# Side-chain changes in a minibinder against a Nudix hydrolase domain-containing protein

The target is a Nudix hydrolase domain-containing protein.

Target sequence: MTMLYKKKVHAYITREKEGVMQLLVFKHRDIREAGIQVPGGTVYEGETLEAAILREVQEESGLRHFCIERFLSDYIIYMKEKKEYQKRHFFHISLLTDVKDTWEHIVSAGEEDKGLVFCYEWIDINKCPELAGKQGEFLHLLEDVYVK

Starting binder: ELSEEEYKERFSKEAEEKVKKNIDEQFEAFSKATDEGKKIAALANAANASDYLLEVGKDNSELSAEVYKAYFDALDSGDYEKGISKIKEIVKQ

This is the structural model for those sequences.
């Protein structure tokens, strides 16, 4: 019997503004208890991780002009409410253009999130609060970007 | 002092130069890629940067759409070399 898990991708989108490295995060407008999160979602059947992260960032944030810098790491977690294992893959993303300090985005696609409103903001990555669902697990791997 | 149009043109020119450099970097990254994931990342990055260049620098939504078509066609066929080559061709216009 083969263990089944759902593949997920998550994006650490960063920028430097006025000497501060910032991380893009969102909150649900209508679901306060969902916590602070980063963009991400399910990898479709036959889709590569790189294709998925490009698609998910566009769908969940509305951003189009960004660069996939590198794969960071992954982990497997059991999602009790969904009764499933997930393998979550994290990528570092940089921007090609200036981006607003805040915005709301109505998620355009996805079985679970379509129609939800995500409220985006930037936070100082060195003062990042605990992200929901262990989504902050690999933020420490961005240290090389900031030391340089 | 600069007008709003002159100010916007100056910012667009700086962004265009930065994006052109990024596109060339992605073409180079593609040529050096040792595995499929890295090739796809470079292809995706080239597509995103080329789309920005065409929208900002040339105001050409038709060519911008052709860039993403080349990207998606490459994903569907697995012929990433054809995808990167088509993007290079589009950007040179």

All structures and binding outcomes here come from computation, and none has been measured.

## 1. p.Gly37Ser

Binder Gly37, in helix 3, just grazes target Glu50. What happens when serine gives this position a side chain?

Prediction: The modelled interface deteriorates sharply, and the starting binder remains the working design. The variant has no reliable placement on the target. Perhaps the helix passes too close to accommodate even serine.

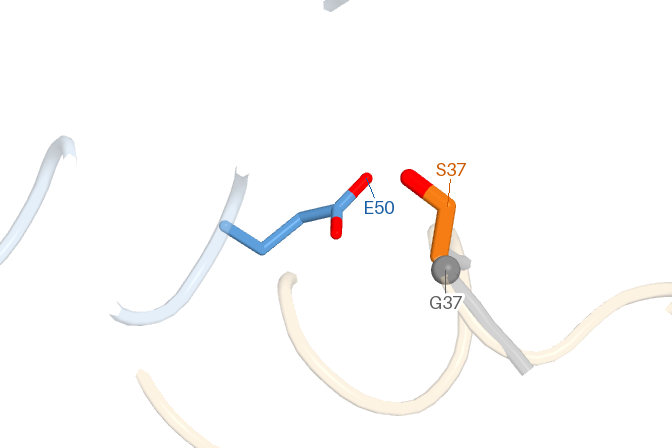
The change p.Gly37Ser near target Glu50, with the old residue in gray, the new in orange and the target's residues in blue. Here and below, any dashes link polar atoms that lie close in one sampled model; the discussion ignores those that don't recur across predictions.

## 2. p.Tyr68Gln

In helix 4, binder Tyr68 makes only light contact with target Gln58 and Arg64. Can glutamine take its place?

Prediction: The variant underperforms in silico and is set aside. Its bound position is uncertain. Glutamine can still form hydrogen bonds, so the missing feature may be the reach or rigidity of the ring.

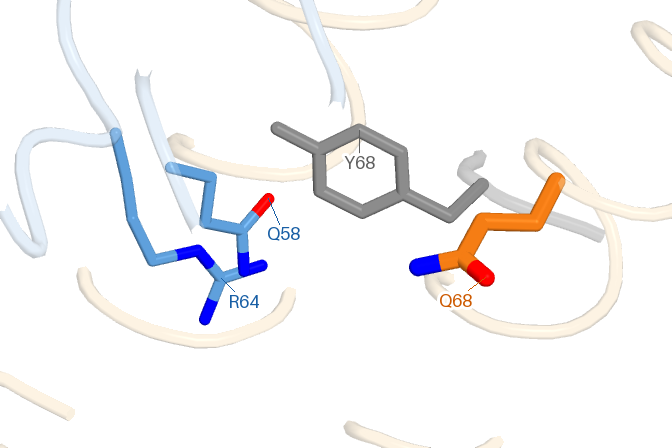
The change p.Tyr68Gln with target Gln58 and Arg64.

## 3. p.Tyr52Thr

Binder Tyr52, in helix 3, rests against target His65 and Thr97. How does threonine, which also carries a hydroxyl, compare?

Prediction: This change is expected to reduce affinity greatly, so tyrosine stays. No convincing complex emerges. A short, branched side chain probably cannot cover the surface that the aromatic ring does.

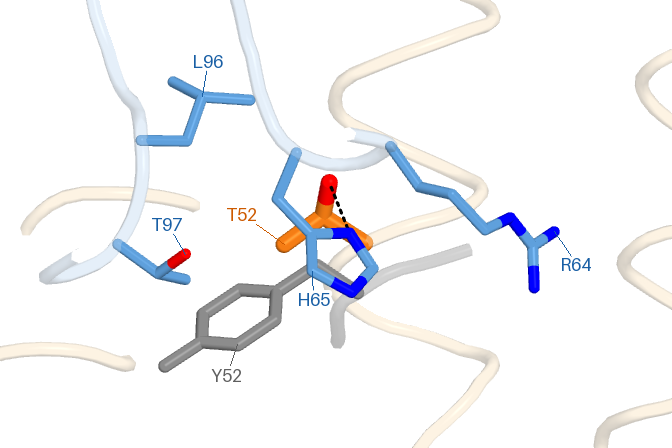
The change p.Tyr52Thr beside target Arg64, His65, Leu96 and Thr97.

## 4. p.Asn45Gln

Binder Asn45, in helix 3, lies against target Cys67 and Ile68 and hydrogen-bonds to the backbone of Ile68. What does lengthening it by one carbon do?

Prediction: Glutamine is predicted to be strongly deleterious and is not kept. The binder's placement becomes unreliable. The backbone of a strand has little freedom to move, so this bond likely needs an amide at just the distance asparagine provides.

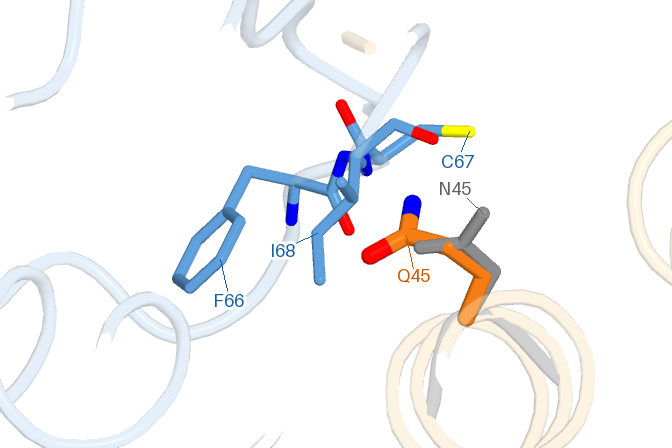
The change p.Asn45Gln against target Phe66, Cys67 and Ile68.

## 5. p.Ile40Arg

Binder Ile40, in helix 3, sits against target Thr48 and Glu50. What follows when this hydrophobic residue becomes a positively charged arginine?

Prediction: The modelled interface improves greatly, and the variant becomes the working design. Arg40 keeps both contacts and adds a salt bridge to Glu50, the likely source of the gain. The binder also shifts: its Ala44 and Asn48 meet target Leu54 and its Tyr52 meets target Arg64, while its Asp51 loses a hydrogen bond to target His65.

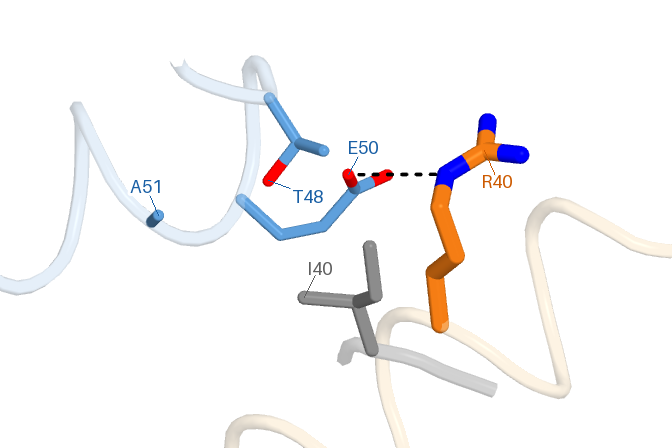
The change p.Ile40Arg with target Thr48, Glu50 and Ala51.

## 6. p.Ser3Thr

Binder Ser3, in the N-terminal loop, has no lasting contact with the target. Does threonine's extra methyl group matter?

Prediction: The change is predicted to be neutral, and serine is retained. Thr3 finds no stable partner either, which plausibly explains the result.

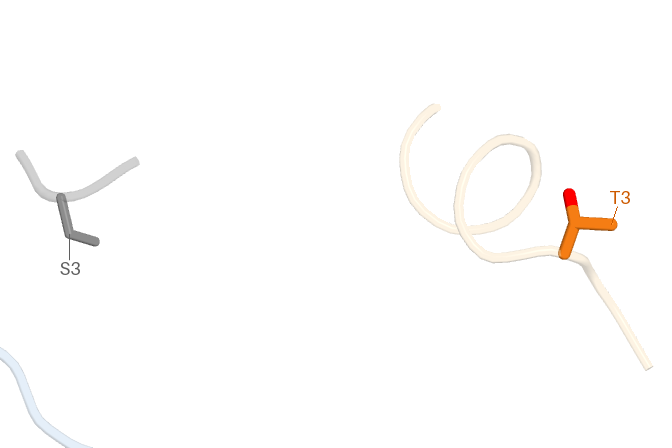
The change p.Ser3Thr, with no target residue near enough to draw.

## 7. p.Tyr52Asn

In the working design, Tyr52 of helix 3 leans on target Arg64 and His65. How does a small amide fare here?

Prediction: Asparagine is predicted to weaken binding and is dropped. It hydrogen-bonds to both the backbone and side chain of Arg64. The binder moves, bringing its Lys18 onto target Thr97 but separating its Ala44 and Tyr71 from target Leu54 and Ala51, respectively. The new bonds apparently do not make up for the ring's packing.

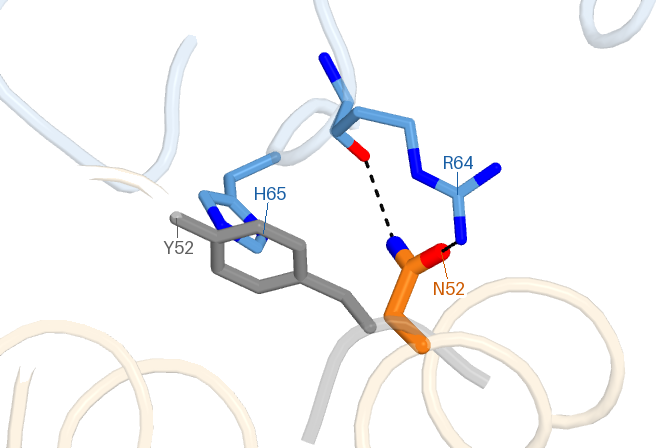
The change p.Tyr52Asn beside target Arg64 and His65.

## 8. p.Asn45Tyr

Binder Asn45 still touches target Cys67 and Ile68 and bonds to the latter's backbone. What if helix 3 offers that strand an aromatic ring?

Prediction: The variant underperforms in silico by a wide margin, so asparagine stays. No dependable binding arrangement is found. As with glutamine, a larger residue probably spoils the close fit to the backbone.

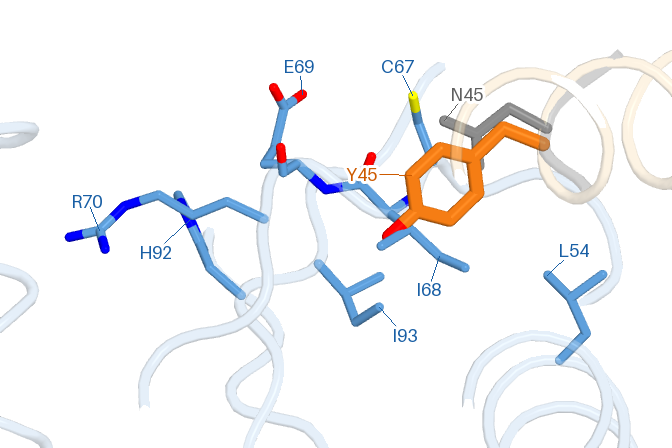
The change p.Asn45Tyr among target residues including Leu54, Cys67, Ile68 and Arg70.

## 9. p.Ala41Ile

Binder Ala41, in helix 3, only brushes target Glu50 and Ile68. What comes of a bulkier hydrophobic side chain?

Prediction: Isoleucine is expected to enhance affinity and joins Arg40 in the working design. It packs against target Ile68, probably burying nonpolar surface that alanine can hardly reach.

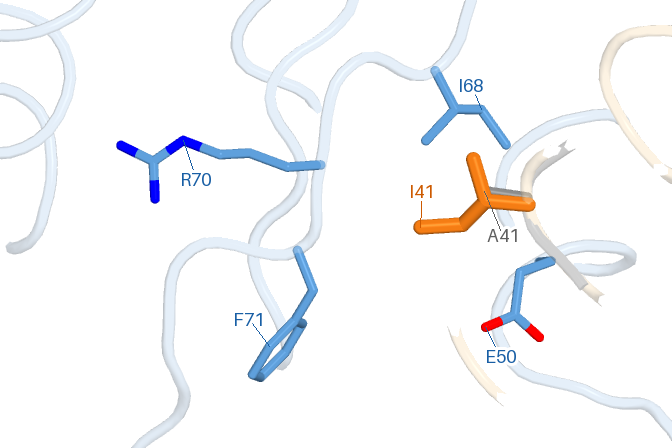
The change p.Ala41Ile with target Glu50, Ile68, Arg70 and Phe71.

## 10. p.Ala44Gln

One turn along helix 3, binder Ala44 contacts target Leu54. How does a longer, polar glutamine do?

Prediction: The modelled interface deteriorates severely, and alanine is kept. Gln44 lies against target Glu50 and hydrogen-bonds to its backbone. Other contacts appear, including a salt bridge from binder Glu55 to target Arg64, but binder Asn48 loses target Leu54 and Gln58, and binder Tyr52 loses Arg64. The added bulk may push these neighbours out of position.

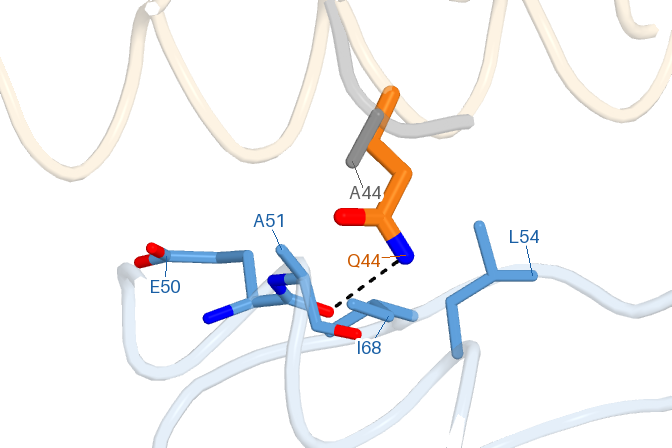
The change p.Ala44Gln near target Glu50, Ala51, Leu54 and Ile68.

## 11. p.Ala44Tyr

The partner of binder Ala44, target Leu54, is nonpolar. Does tyrosine, with its aromatic face, suit the position?

Prediction: Tyrosine is predicted to weaken binding greatly and is discarded. It touches target Leu54, Phe66 and Ile68, yet binder Asn48 and Tyr52 lose the same contacts as with glutamine. A shared pattern from such different side chains suggests that size is the problem.

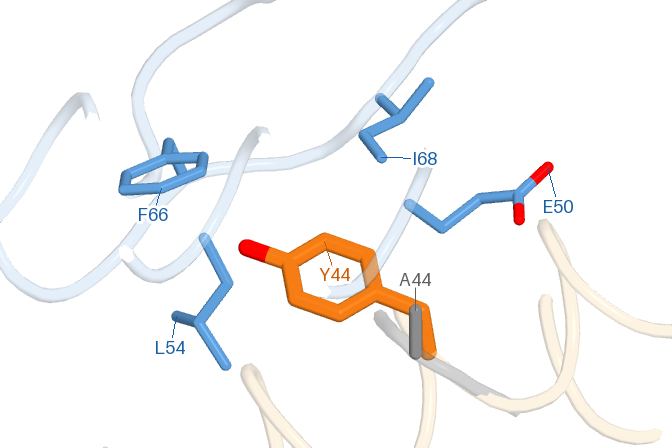
The change p.Ala44Tyr with target Glu50, Leu54, Phe66 and Ile68.

## 12. p.Glu1Gly

At the tip of the N-terminal loop, binder Glu1 skims target Lys100, Trp103, Glu104 and His105. What does removing its side chain do?

Prediction: Expected affinity is essentially unchanged, and the working design stands. Gly1 makes no persistent contact, while binder Glu55 gains a salt bridge to target Arg64. The side chain of Glu1 seems to contribute little.

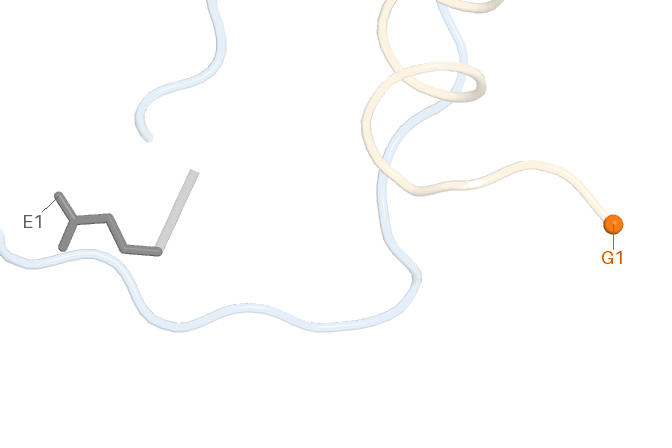
The change p.Glu1Gly, with no target residue within drawing range.

## 13. p.Asn48Leu

Binder Asn48, in helix 3, touches target Leu54 and hydrogen-bonds to target Gln58 and the backbone of Phe66. Can leucine, similar in shape but nonpolar, substitute?

Prediction: The two perform about equally in silico, and asparagine remains. Leu48 nestles against Leu54 and Phe66, and the binder shifts, exchanging several contacts elsewhere. Hydrophobic packing may offset the lost hydrogen bonds.

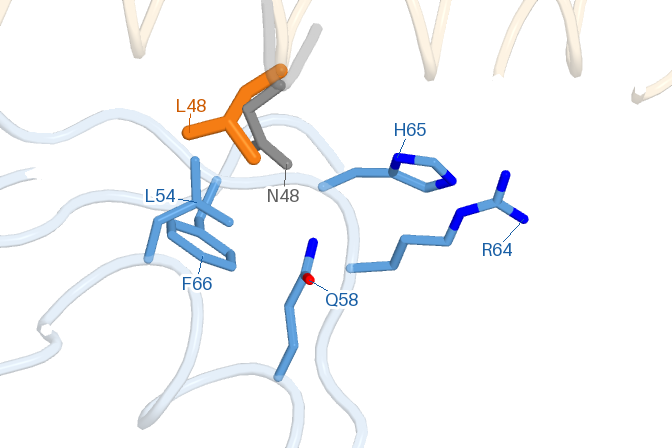
The change p.Asn48Leu among target Leu54, Gln58, Arg64, His65 and Phe66.

## 14. p.Arg40Leu

Binder Arg40, in helix 3, lies along target Thr48 and Glu50 and pairs with the charge of Glu50. Can leucine substitute here?

Prediction: A large reduction in affinity is expected, so arginine stays. Leu40 holds no consistent contact, and the binder sits differently on the target. Both isoleucine and leucine trail far behind arginine, which points to the value of the salt bridge.

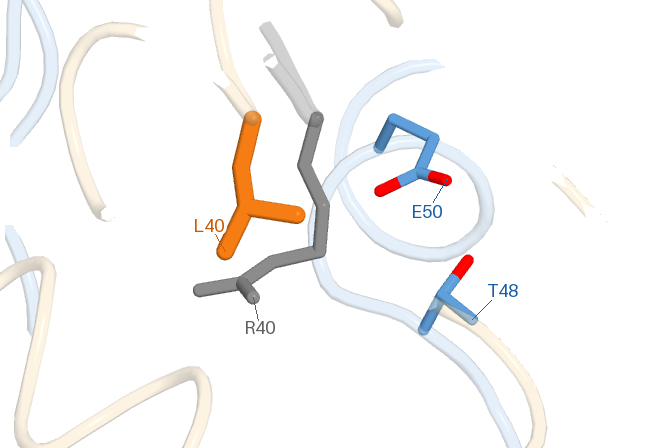
The change p.Arg40Leu beside target Thr48 and Glu50.

## 15. p.Ala15Asp

Binder Ala15, in helix 2, has no regular partner on the target. Does a negative charge here make a difference?

Prediction: Aspartate is predicted to be beneficial and enters the working design. Asp15 has no regular partner either, although binder Leu2 now rests on target Val99. The effect may be indirect; the contacts do not establish its cause.

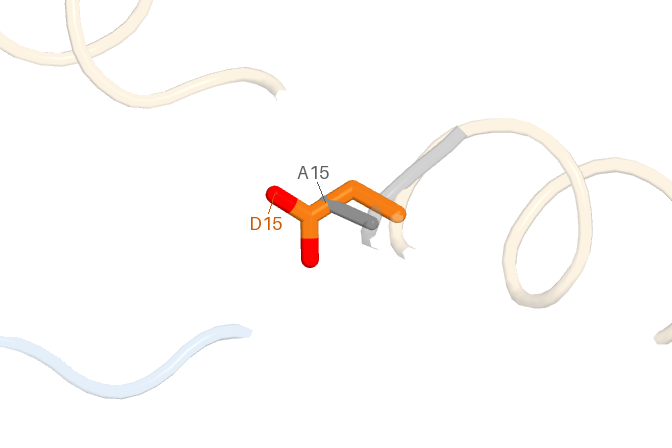
The change p.Ala15Asp, with no target residue close enough to show.

## 16. p.Glu1Asp

Binder Glu1, in the terminal loop, now shares a backbone-to-backbone hydrogen bond with target Glu104. What if its side chain is one carbon shorter?

Prediction: The modelled interface holds about level, and glutamate is retained. Asp1 instead makes a backbone hydrogen bond to target Lys100. As with glycine, the identity of this residue appears to matter little.

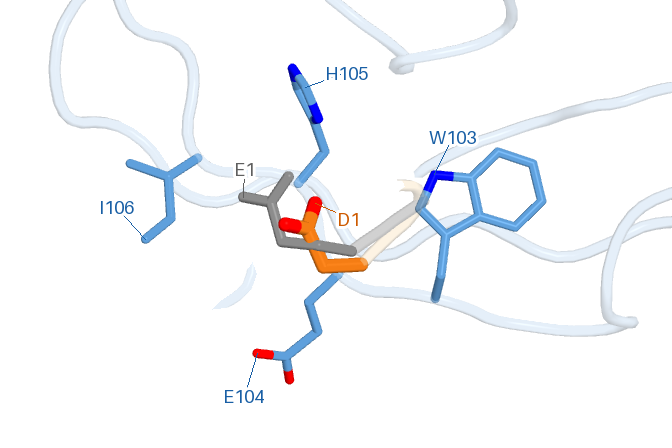
The change p.Glu1Asp near target Trp103, Glu104, His105 and Ile106.

## The resulting design

The best design overall carries p.Ala15Asp, p.Ile40Arg and p.Ala41Ile. It far outperforms the starting binder in silico, and its interface is predicted with confidence.

Final binder: ELSEEEYKERFSKEDEEKVKKNIDEQFEAFSKATDEGKKRIALANAANASDYLLEVGKDNSELSAEVYKAYFDALDSGDYEKGISKIKEIVKQ

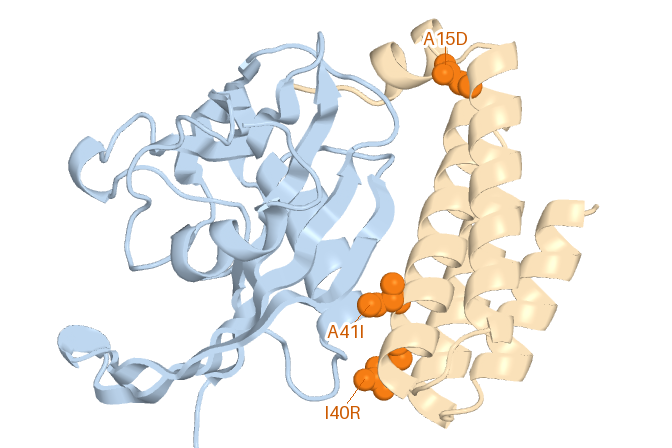
The final complex, with the target in pale blue, the binder in pale orange and the side chains that differ from the start as orange spheres.

## What this target wants from a binder

The predictions favor an interface carried by binder helix 3. They prefer a positive arginine at 40 to pair with target Glu50, a hydrophobic isoleucine at 41 against target Ile68, a short asparagine amide at 45 for the Ile68 backbone, and a tyrosine ring at 52 against target Arg64 and His65. Beyond that helix, they favor binder Tyr68, which hydrogen-bonds to target Gln58 in the final model, and binder Asp15, for reasons that remain unclear. Binder position 48 accepts asparagine or leucine, and positions 1 and 3 tolerate the changes tried.

The predictions argue against enlarging binder Gly37, Ala44 or Asn45, replacing Tyr52 or Tyr68 with smaller polar residues, or placing an aliphatic residue at 40. Added bulk is favored at 41 but not one turn away at 44, so a new contact should be weighed against the contacts its neighbours lose.